Substitutions in a nanobody against an NlpC/P60 protein

The target is an NlpC/P60 domain-containing protein from Streptomyces.

Target sequence: MAHGRLGVPVIPLTDRRPAVIQQLHPGDLVFFRTRELPGKRIGHIGVYLGLDTADHPRFISSRKNAGGPTMGDKGGTSRLDGDGYYAQGLRGARRL

Starting nanobody, numbered sequentially along the chain: EVQLVESGGGLVQAGGSLRLSCVASGITISRLIMAWYRQPPGNERDWVATIFLIFLFYADSVKGRFTVSRDNAKNTLYLQMNSLEPEDTATYYCWDENRKIWGQGTLVTVSS

The two are predicted to dock like this:
């Protein structure tokens, strides 16, 4: 996970989904636990984009079925809030 | 004054290729989150691709066919579009995510 050491910590790496994410700024790297990469603690990296027009926190990453950033409340899989797979898998963030 | 100016659109046959350019002025885009969106006739603006530093992101509908890139010396964002399909017909817009600024758009028409 070459990119997990870039920048400075914004959310220290943790075993659980962080309760508070308001400290994130657009361009922060966000790190997710996934089941896709056996033997790795962080399986996925995204970039935080800020709030969408419906005030939901959004990220973008290279993954199958990525919703991408939207101009509204589209693409639930790109949200950092709620019950989505990646939202629940958030484990850390770093600022470049 | 910040401006984003797209060019390179036009009429192309299905299966063909086009390269779109977005020249930025008033800002340096090398470290910004930059994106391409497109608006098909009569539809909402849809995300196409995003570039941030070394990270590249694509909508599923364009993966493998489109490539986003940046030339920092020319302060220019590119979208290489290959294997074009009629469904790719749209006005393509350059987007600066950080400042929430749109370009004026460039029309791409893909005919059968």
């Amino acid at each position: 996970m070459a990119h997990g050491r870039l920048g400075v910590p914004v959310i220290p790496l943790t075993d659980r989904r962080p309760a508070v994410i308001q400290q994130l700024h657009p361009g922060d790297l966000v790190f997710f636990r996934t089941r896709e990469l056996p033997g790795k603690r962080i399986g996925h990296i995204g970039v935080y984009l800020g709030l969408d027009t419906a005030d939901h926190p959004r990220f973008i990453s290279s993954r199958k079925n990525a919703g991408g950033p939207t101009m509204g409340d589209k693409g639930g899989t790109s949200r950092l809030d709620g019950d989505g797979y990646y939202a629940q898998g958030l484990r850390g963030a770093r600022r470049l | 004054e910040v401006q984003l100016v797209e060019s390179g659109g036009g009429l192309v046959q299905a299966g063909g290729s086009l390269r779109l350019s977005c020249v930025a002025s008033g800002i340096t885009i090398s470290r910004l989150i930059m994106a391409w969106y497109r608006q098909p006739p009569g539809n909402e603006r849809d995300w196409v691709a995003t570039i941030f530093l070394i990270f590249l992101f694509y909508a599923d509908s364009v993966k493998g066919r489109f490539t986003v890139s940046r030339d920092n010396a020319k302060n220019t964002l590119y979208l290489q579009m290959n294997s074009l399909e009629p469904e790719d017909t749209a006005t393509y817009y350059c987007w600066d995510e950080n400042r929430k600024i749109w370009g004026q758009g460039t029309l791409v028409t893909v005919s059968s």

All structures and binding effects here come from computation, not experiment.

Problem: Design 1 makes I33→A in the binder's CDR1 and T50→I in CDR2. How does it compare with the starting nanobody?

Solution: Predicted affinity decreases sharply. Originally, binder I33 rests against target L49, and binder T50 against target I60. Alanine shortens one side chain and isoleucine enlarges the other, but the variant has no reliable pose to show which matters. The start remains the reference, the best design so far and the basis for each new one.

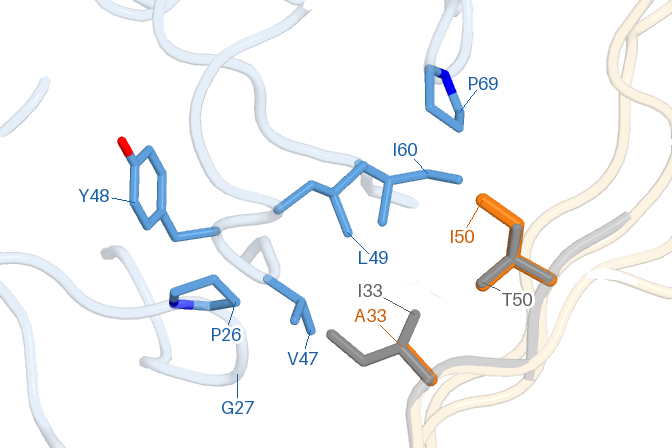
I33→A and T50→I on the earlier pose near target L49 and I60, with old side chains gray, new ones orange and target residues blue. These views use one predicted model apiece and draw its polar contacts as dashes; the text follows the consensus of the predictions, so the two can differ.

Problem: Design 2 combines I33→V with F57→L in CDR2. What happens?

Solution: The pair is predicted to be very damaging and is dropped. Binder F57 lies across target V47, I60, S61 and S62. Leucine is also hydrophobic but lacks the broad, flat ring. That may matter, although the new complex is too uncertain to inspect.

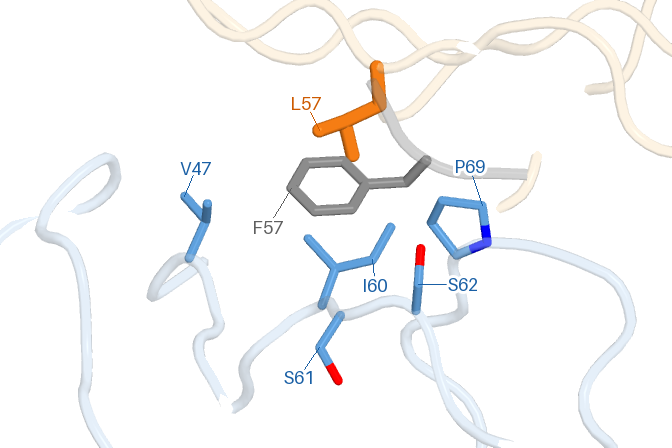
F57→L beside target V47, I60, S61 and S62.

Problem: What follows from R31→F and I33→L in CDR1, together with F57→M, in design 3?

Solution: Predicted binding is much weaker, so the reference stands. Binder R31 only grazes target L96, whereas I33 and F57 sit on the hydrophobic patch of target V47, L49 and I60. All the replacements are nonpolar, yet no dependable pose emerges. Hydrophobic character alone seems insufficient.

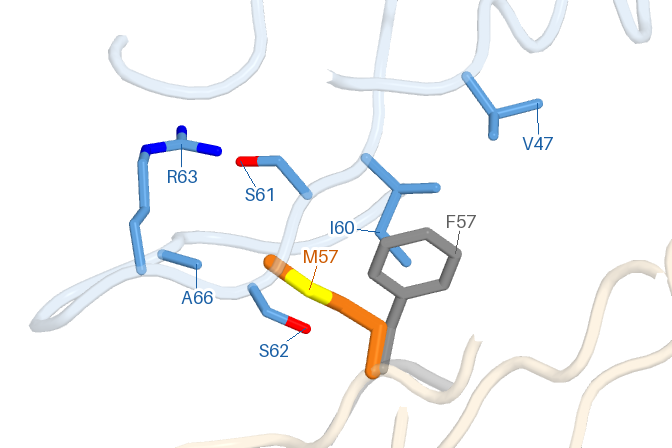
F57→M on the earlier pose, near target V47, I60, S61 and S62.

Problem: Design 4 carries L32→H and I33→V in CDR1 and E97→W in CDR3. How does it fare?

Solution: Predicted affinity increases, and this design becomes the reference. Binder E97 merely brushed target L49, but W97 spreads over target L49, G50, L51, D52 and R58. Its large ring can cover both backbone and side chains, and it removes a negative charge near target D52. Binder V33 keeps the contact with target L49, while position 32 has no steady contact before or after.

The pose also shifts, bringing binder F52 onto target P26 and L49, and binder F55 onto target V47. Tryptophan is the likeliest source of the gain, though it is not tested alone.

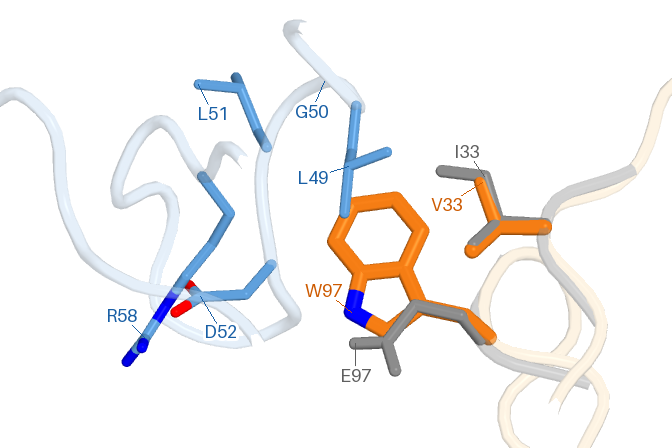
E97→W and I33→V near target L49, G50, L51, D52 and R58, with the old binder laid onto the new pose.

Problem: Design 5 changes CDR2 with F55→L, L56→D and F57→Y. What is the effect?

Solution: The modelled interaction gets far weaker, and the changes are discarded. In the reference, binder F55 covers target L29 and V47, L56 skims target S62, and F57 meets target V47, I60 and S61. Losing a ring while adding a charge and a hydroxyl may suit this largely nonpolar surface poorly, but no trustworthy pose is available to confirm it.

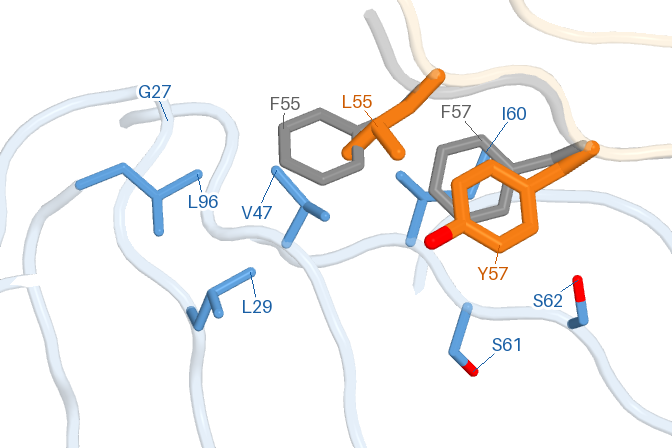
F57→Y and F55→L on the earlier pose, near target L29, V47, I60 and S61.

Problem: What do V33→I, F52→W and F57→M do in design 6?

Solution: They are expected to hurt badly, leaving design 4 as the reference. Binder V33 touches target L49, and F52 sits among target P26, G27, V47 and L49. Enlarging both could crowd that area, while methionine removes the F57 ring from target I60. The variant's placement is unresolved, so these remain possibilities.

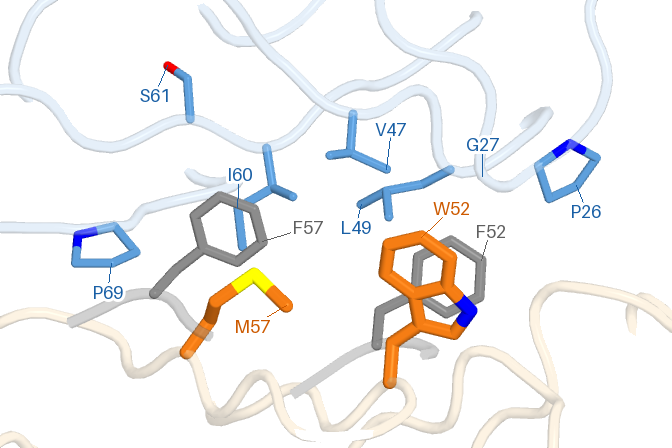
F52→W and F57→M near target P26, G27, V47, L49 and I60.

Problem: Design 7 introduces F52→S and L53→T in CDR2. How does it compare?

Solution: Predicted binding is stronger, and both substitutions join the reference. Binder S52 gives up phenylalanine's packing and only grazes target V47. Binder position 53 trades a faint contact with target G27 for one with target L96.

The new packing appears elsewhere. As the pose shifts, binder V33 and N98 reach target P26 and binder I54 reaches target L96, although binder K100 leaves target T53. Smaller side chains may let the neighboring loops settle better, with the share of each substitution unknown.

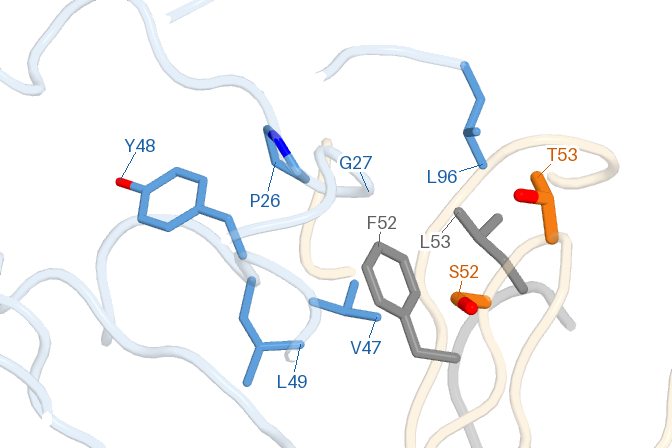
F52→S and L53→T near target P26, G27, V47, L49 and L96.

Problem: In design 8, S52→Y accompanies W97→V and R99→N in CDR3. What results?

Solution: Predicted affinity falls steeply, and design 7 remains the reference. Binder W97 now spans target L49 through D52, R58 and M71, an area valine could hardly cover. Tyrosine also returns bulk to binder position 52, while R99 had no stable contact to lose. The variant cannot be placed reliably.

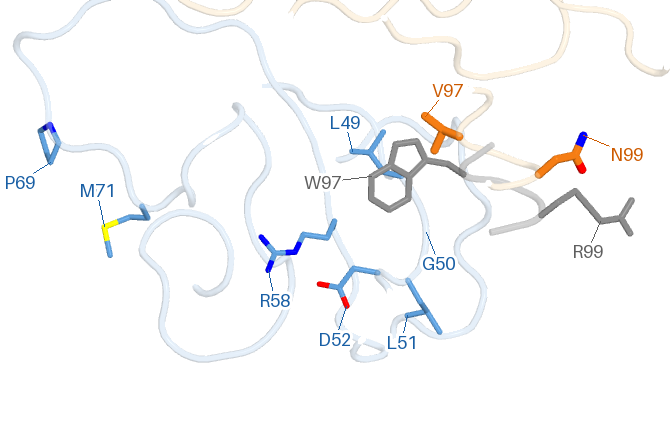
W97→V and R99→N, with target L49, G50, L51, D52, R58 and M71.

Problem: Design 9 makes F57→M in CDR2 and W95→L and W97→L in CDR3. What is the outcome?

Solution: This set is predicted to be severely damaging and is not kept. Binder W95 lies against target T53 and M71, with W97 sharing M71 and F57 covering target I60. Each ring becomes a smaller aliphatic side chain, and no clear pose survives. Lost aromatic surface is a plausible cause.

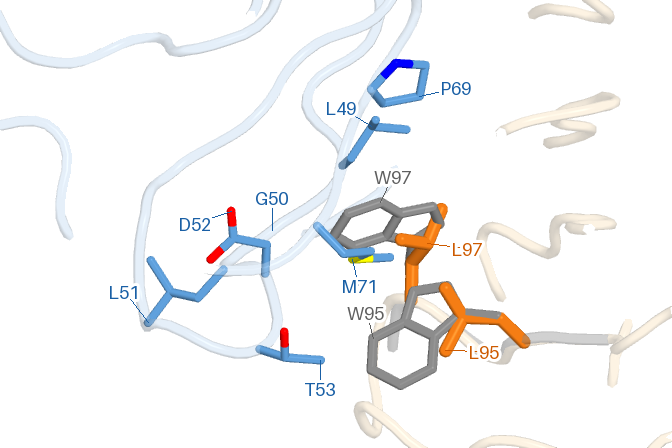
W97→L and W95→L on the earlier pose, near target L49, D52, T53 and M71.

Problem: How does design 10, with S52→K, F55→I and the CDR3 substitution N98→Q, perform?

Solution: The modelled interaction weakens greatly, so the reference is unchanged. Binder F55 contacts target H3, L29 and V47, and N98 leans on target P26. Branched isoleucine may not match the ring's reach, and lysine may bring a charge close to nonpolar target V47. An uncertain pose leaves both ideas open.

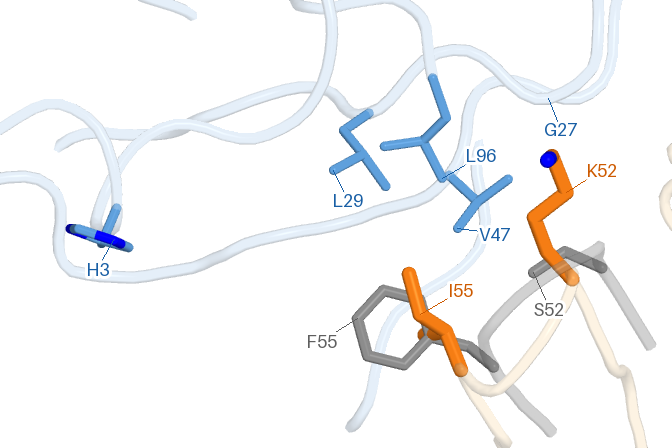
F55→I and S52→K near target H3, G27, L29 and V47.

Problem: Design 11 combines R31→L, S52→Y and W95→Y. What does that do?

Solution: Predicted binding is far weaker, and the design is set aside. Binder Y52 does gain a hydrogen bond to the backbone of target G27 and nestles against target G27 and V47. However, binder L31 and Y95 make no steady contact, losing the light touch on target L96 and the packing against target T53 and M71, respectively. The pose moves, and binder T50 and I54 come away from target I60 and L96. A local gain can accompany wider losses.

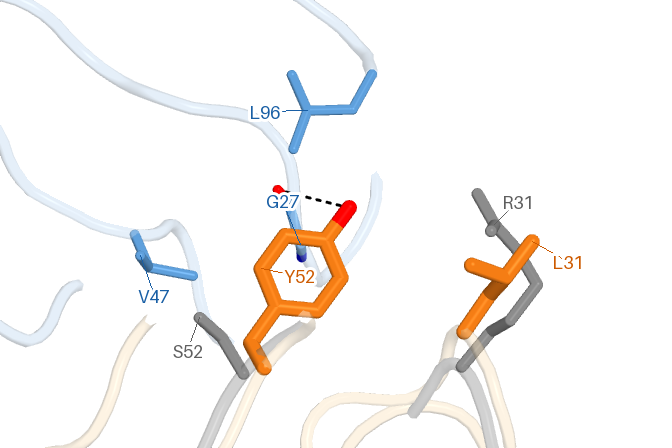
S52→Y and R31→L near target G27, V47 and L96.

Problem: What happens when design 12 pairs V33→I with F55→A?

Solution: Predicted affinity drops a long way, and neither is retained. Binder I33 adds target G27 and L49 to valine's contact with target P26, but A55 loses the ring's hold on target H3, L29 and V47. Binder I54 moves from target L96 to V47, and binder F57 loses target V47. The missing ring probably outweighs the extra packing at position 33.

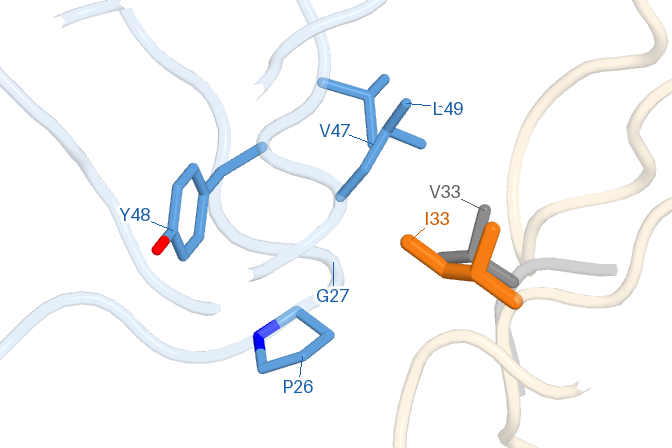
V33→I near target P26, G27 and L49.

Problem: Design 13 carries S52→E and N98→G. How does it fare?

Solution: The pair is expected to hurt considerably, and the reference holds. Glutamate would put a charge where binder S52 skims target V47. Glycine removes the binder side chain at target P26 and may loosen CDR3. With no credible pose, the effects cannot be separated.

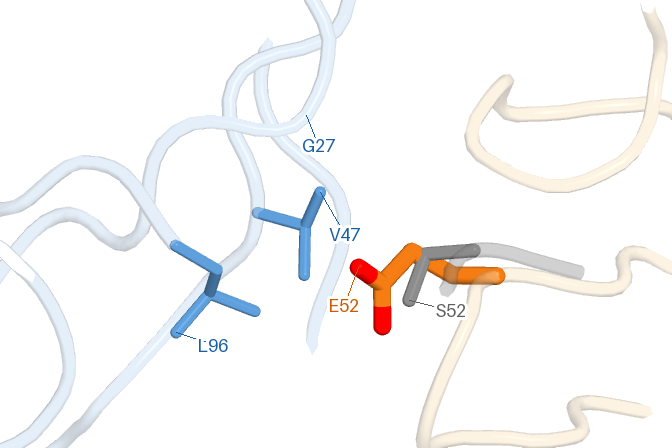
S52→E near target G27, V47 and L96.

Problem: What is the effect of T50→V and F57→A in design 14?

Solution: The modelled interaction gets much weaker, so both are dropped. Binder V50 touches target M71 in place of I60. Binder A57 still reaches target I60 but loses V47 and S61, and binder F55 moves from target L29 to I60. The remaining side chains appear unable to replace the coverage of the F57 ring.

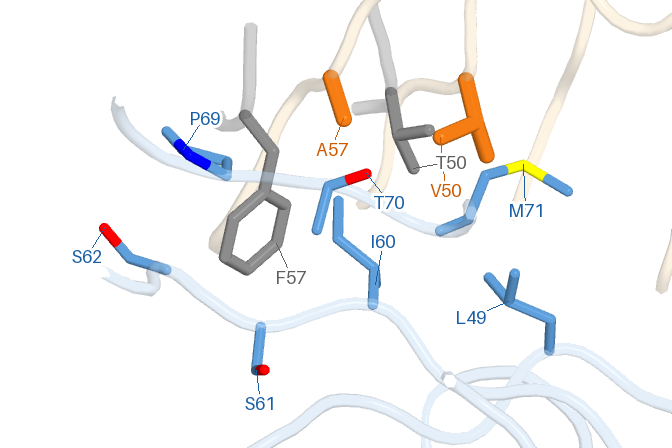
F57→A and T50→V near target I60, S61 and M71.

Problem: Design 15 makes S52→K and F57→N. What follows?

Solution: Predicted affinity decreases greatly, and the reference stays. Both binder positions border target V47, and F57 also covers target I60 and S61. Charged or polar groups are costly to bury against nonpolar side chains without partners. That could explain the result, though the variant's pose is undetermined.

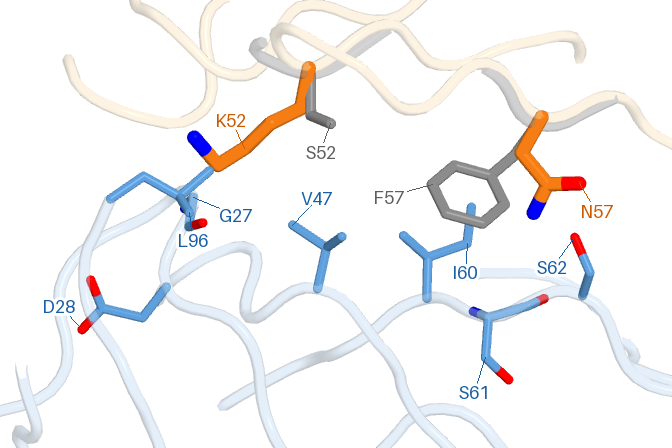
F57→N and S52→K on the earlier pose, near target G27, V47, I60 and S61.

Problem: How do T50→N, S52→N and N98→F affect design 16?

Solution: Together they are predicted to be highly damaging and are not adopted. Asparagine removes the methyl group of binder T50, which lies against target I60, and puts a larger polar group at position 52 near target V47. Phenylalanine adds bulk by target P26. No reliable complex shows which change is responsible.

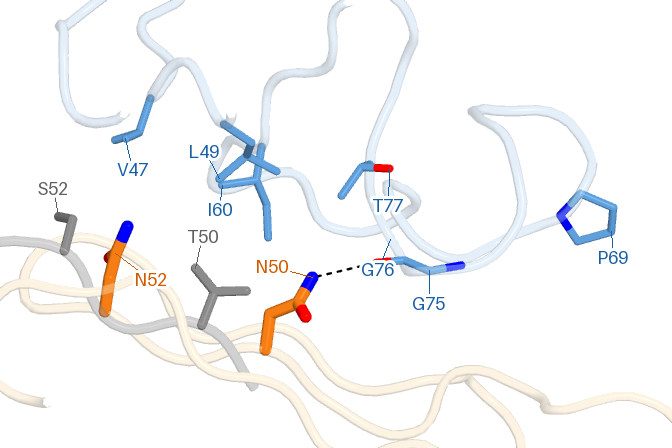
T50→N and S52→N near target V47, L49 and I60.

Problem: Design 17 introduces S52→L and I54→W in CDR2. What results?

Solution: Predicted binding weakens markedly, leaving the reference in place. Binder L52 settles against target G27 instead of grazing V47. Binder W54 keeps target L96 but loses isoleucine's contact with target L29. The larger residues may fit less well, but these modest contact changes do not explain so large a drop.

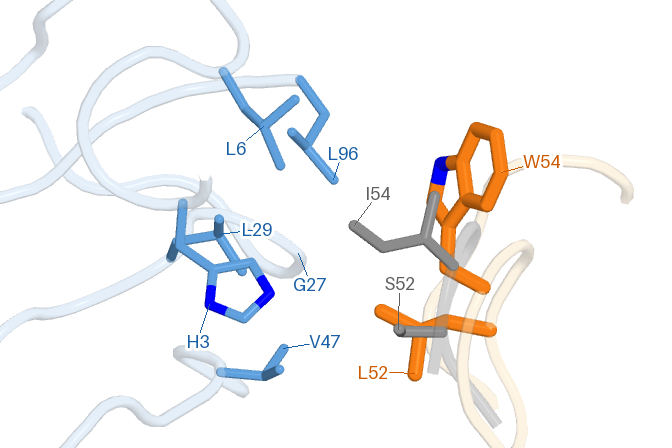
I54→W and S52→L near target G27, L29, V47 and L96.

Problem: What happens when S52→L is paired with F55→Y in design 18?

Solution: This combination is expected to hurt a great deal and is discarded. Tyrosine adds a hydroxyl to the binder ring lying against target H3, L29 and V47, and the pose becomes uncertain. Since design 17 also contains S52→L, the hydroxyl cannot be singled out.

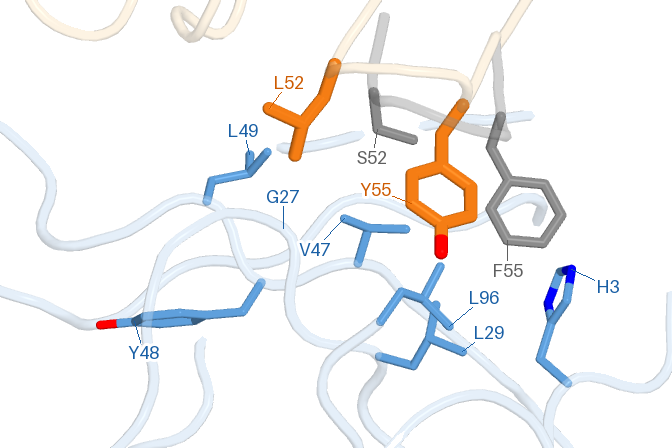
F55→Y and S52→L near target H3, G27, L29 and V47.

Problem: Design 19 changes CDR3 with W97→T and N98→Q. How does it compare?

Solution: The modelled interaction is far weaker, and neither substitution is kept. Binder Q98 stays against target P26 and adds a hydrogen bond to its backbone. Binder T97, however, retains only target L49 from tryptophan's wide footprint. The pose shifts and binder V33 loses target P26. The hydrogen bond apparently cannot repay the lost packing.

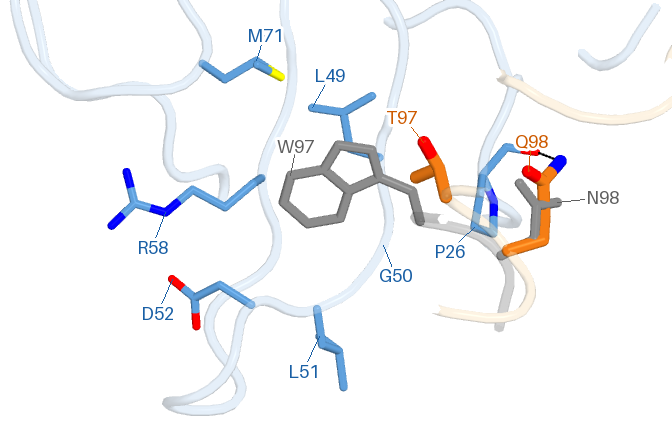
W97→T and N98→Q near target P26, L49, G50, L51, D52, R58 and M71.

Design 7 is the best overall, with a confidently modelled interface and much stronger predicted binding than the start. It carries L32→H, I33→V, F52→S, L53→T and E97→W.

Final sequence: EVQLVESGGGLVQAGGSLRLSCVASGITISRHVMAWYRQPPGNERDWVATISTIFLFYADSVKGRFTVSRDNAKNTLYLQMNSLEPEDTATYYCWDWNRKIWGQGTLVTVSS

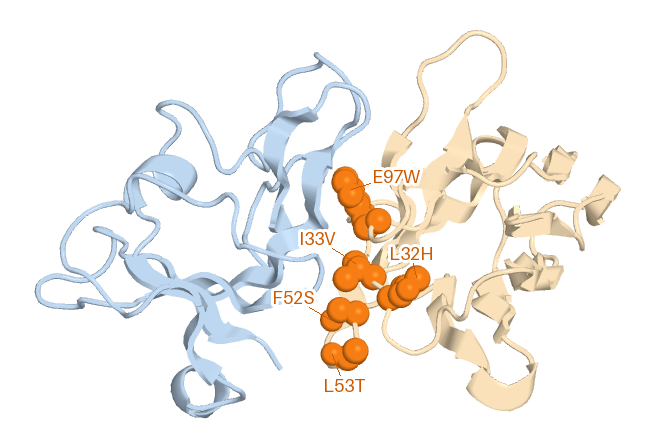
The whole final complex, with the target pale blue, the binder pale orange and side chains that differ from the start as orange spheres.

For this target, the predictions favor broad aromatic coverage. In CDR3, they favor binder W97 across target L49 through D52, R58 and M71, and W95 at target T53 and M71. In CDR2, they favor F55 at target H3, L29 and V47, and F57 at target V47, I60 and S61. Smaller binder side chains fill in around these: V33 and N98 at target P26, T50 at target I60, and I54 at target L29 and L96.

The modelled interface also draws on positions that are never varied. Binder W47 lies against target I60, G68 and P69. Binder Y37 hydrogen bonds to the backbone of target P69 and, like binder W102, contacts target M71. Salt bridges join binder E44 to target K74 and binder K100 to target D55.

The predictions favor keeping binder position 52 small, as serine alongside T53. They disfavor adding bulk or charge there, replacing the rings at 55, 57, 95 and 97, or trading broad packing for a hydrogen bond. Every design changes several residues at once, so these preferences are inferred from combinations.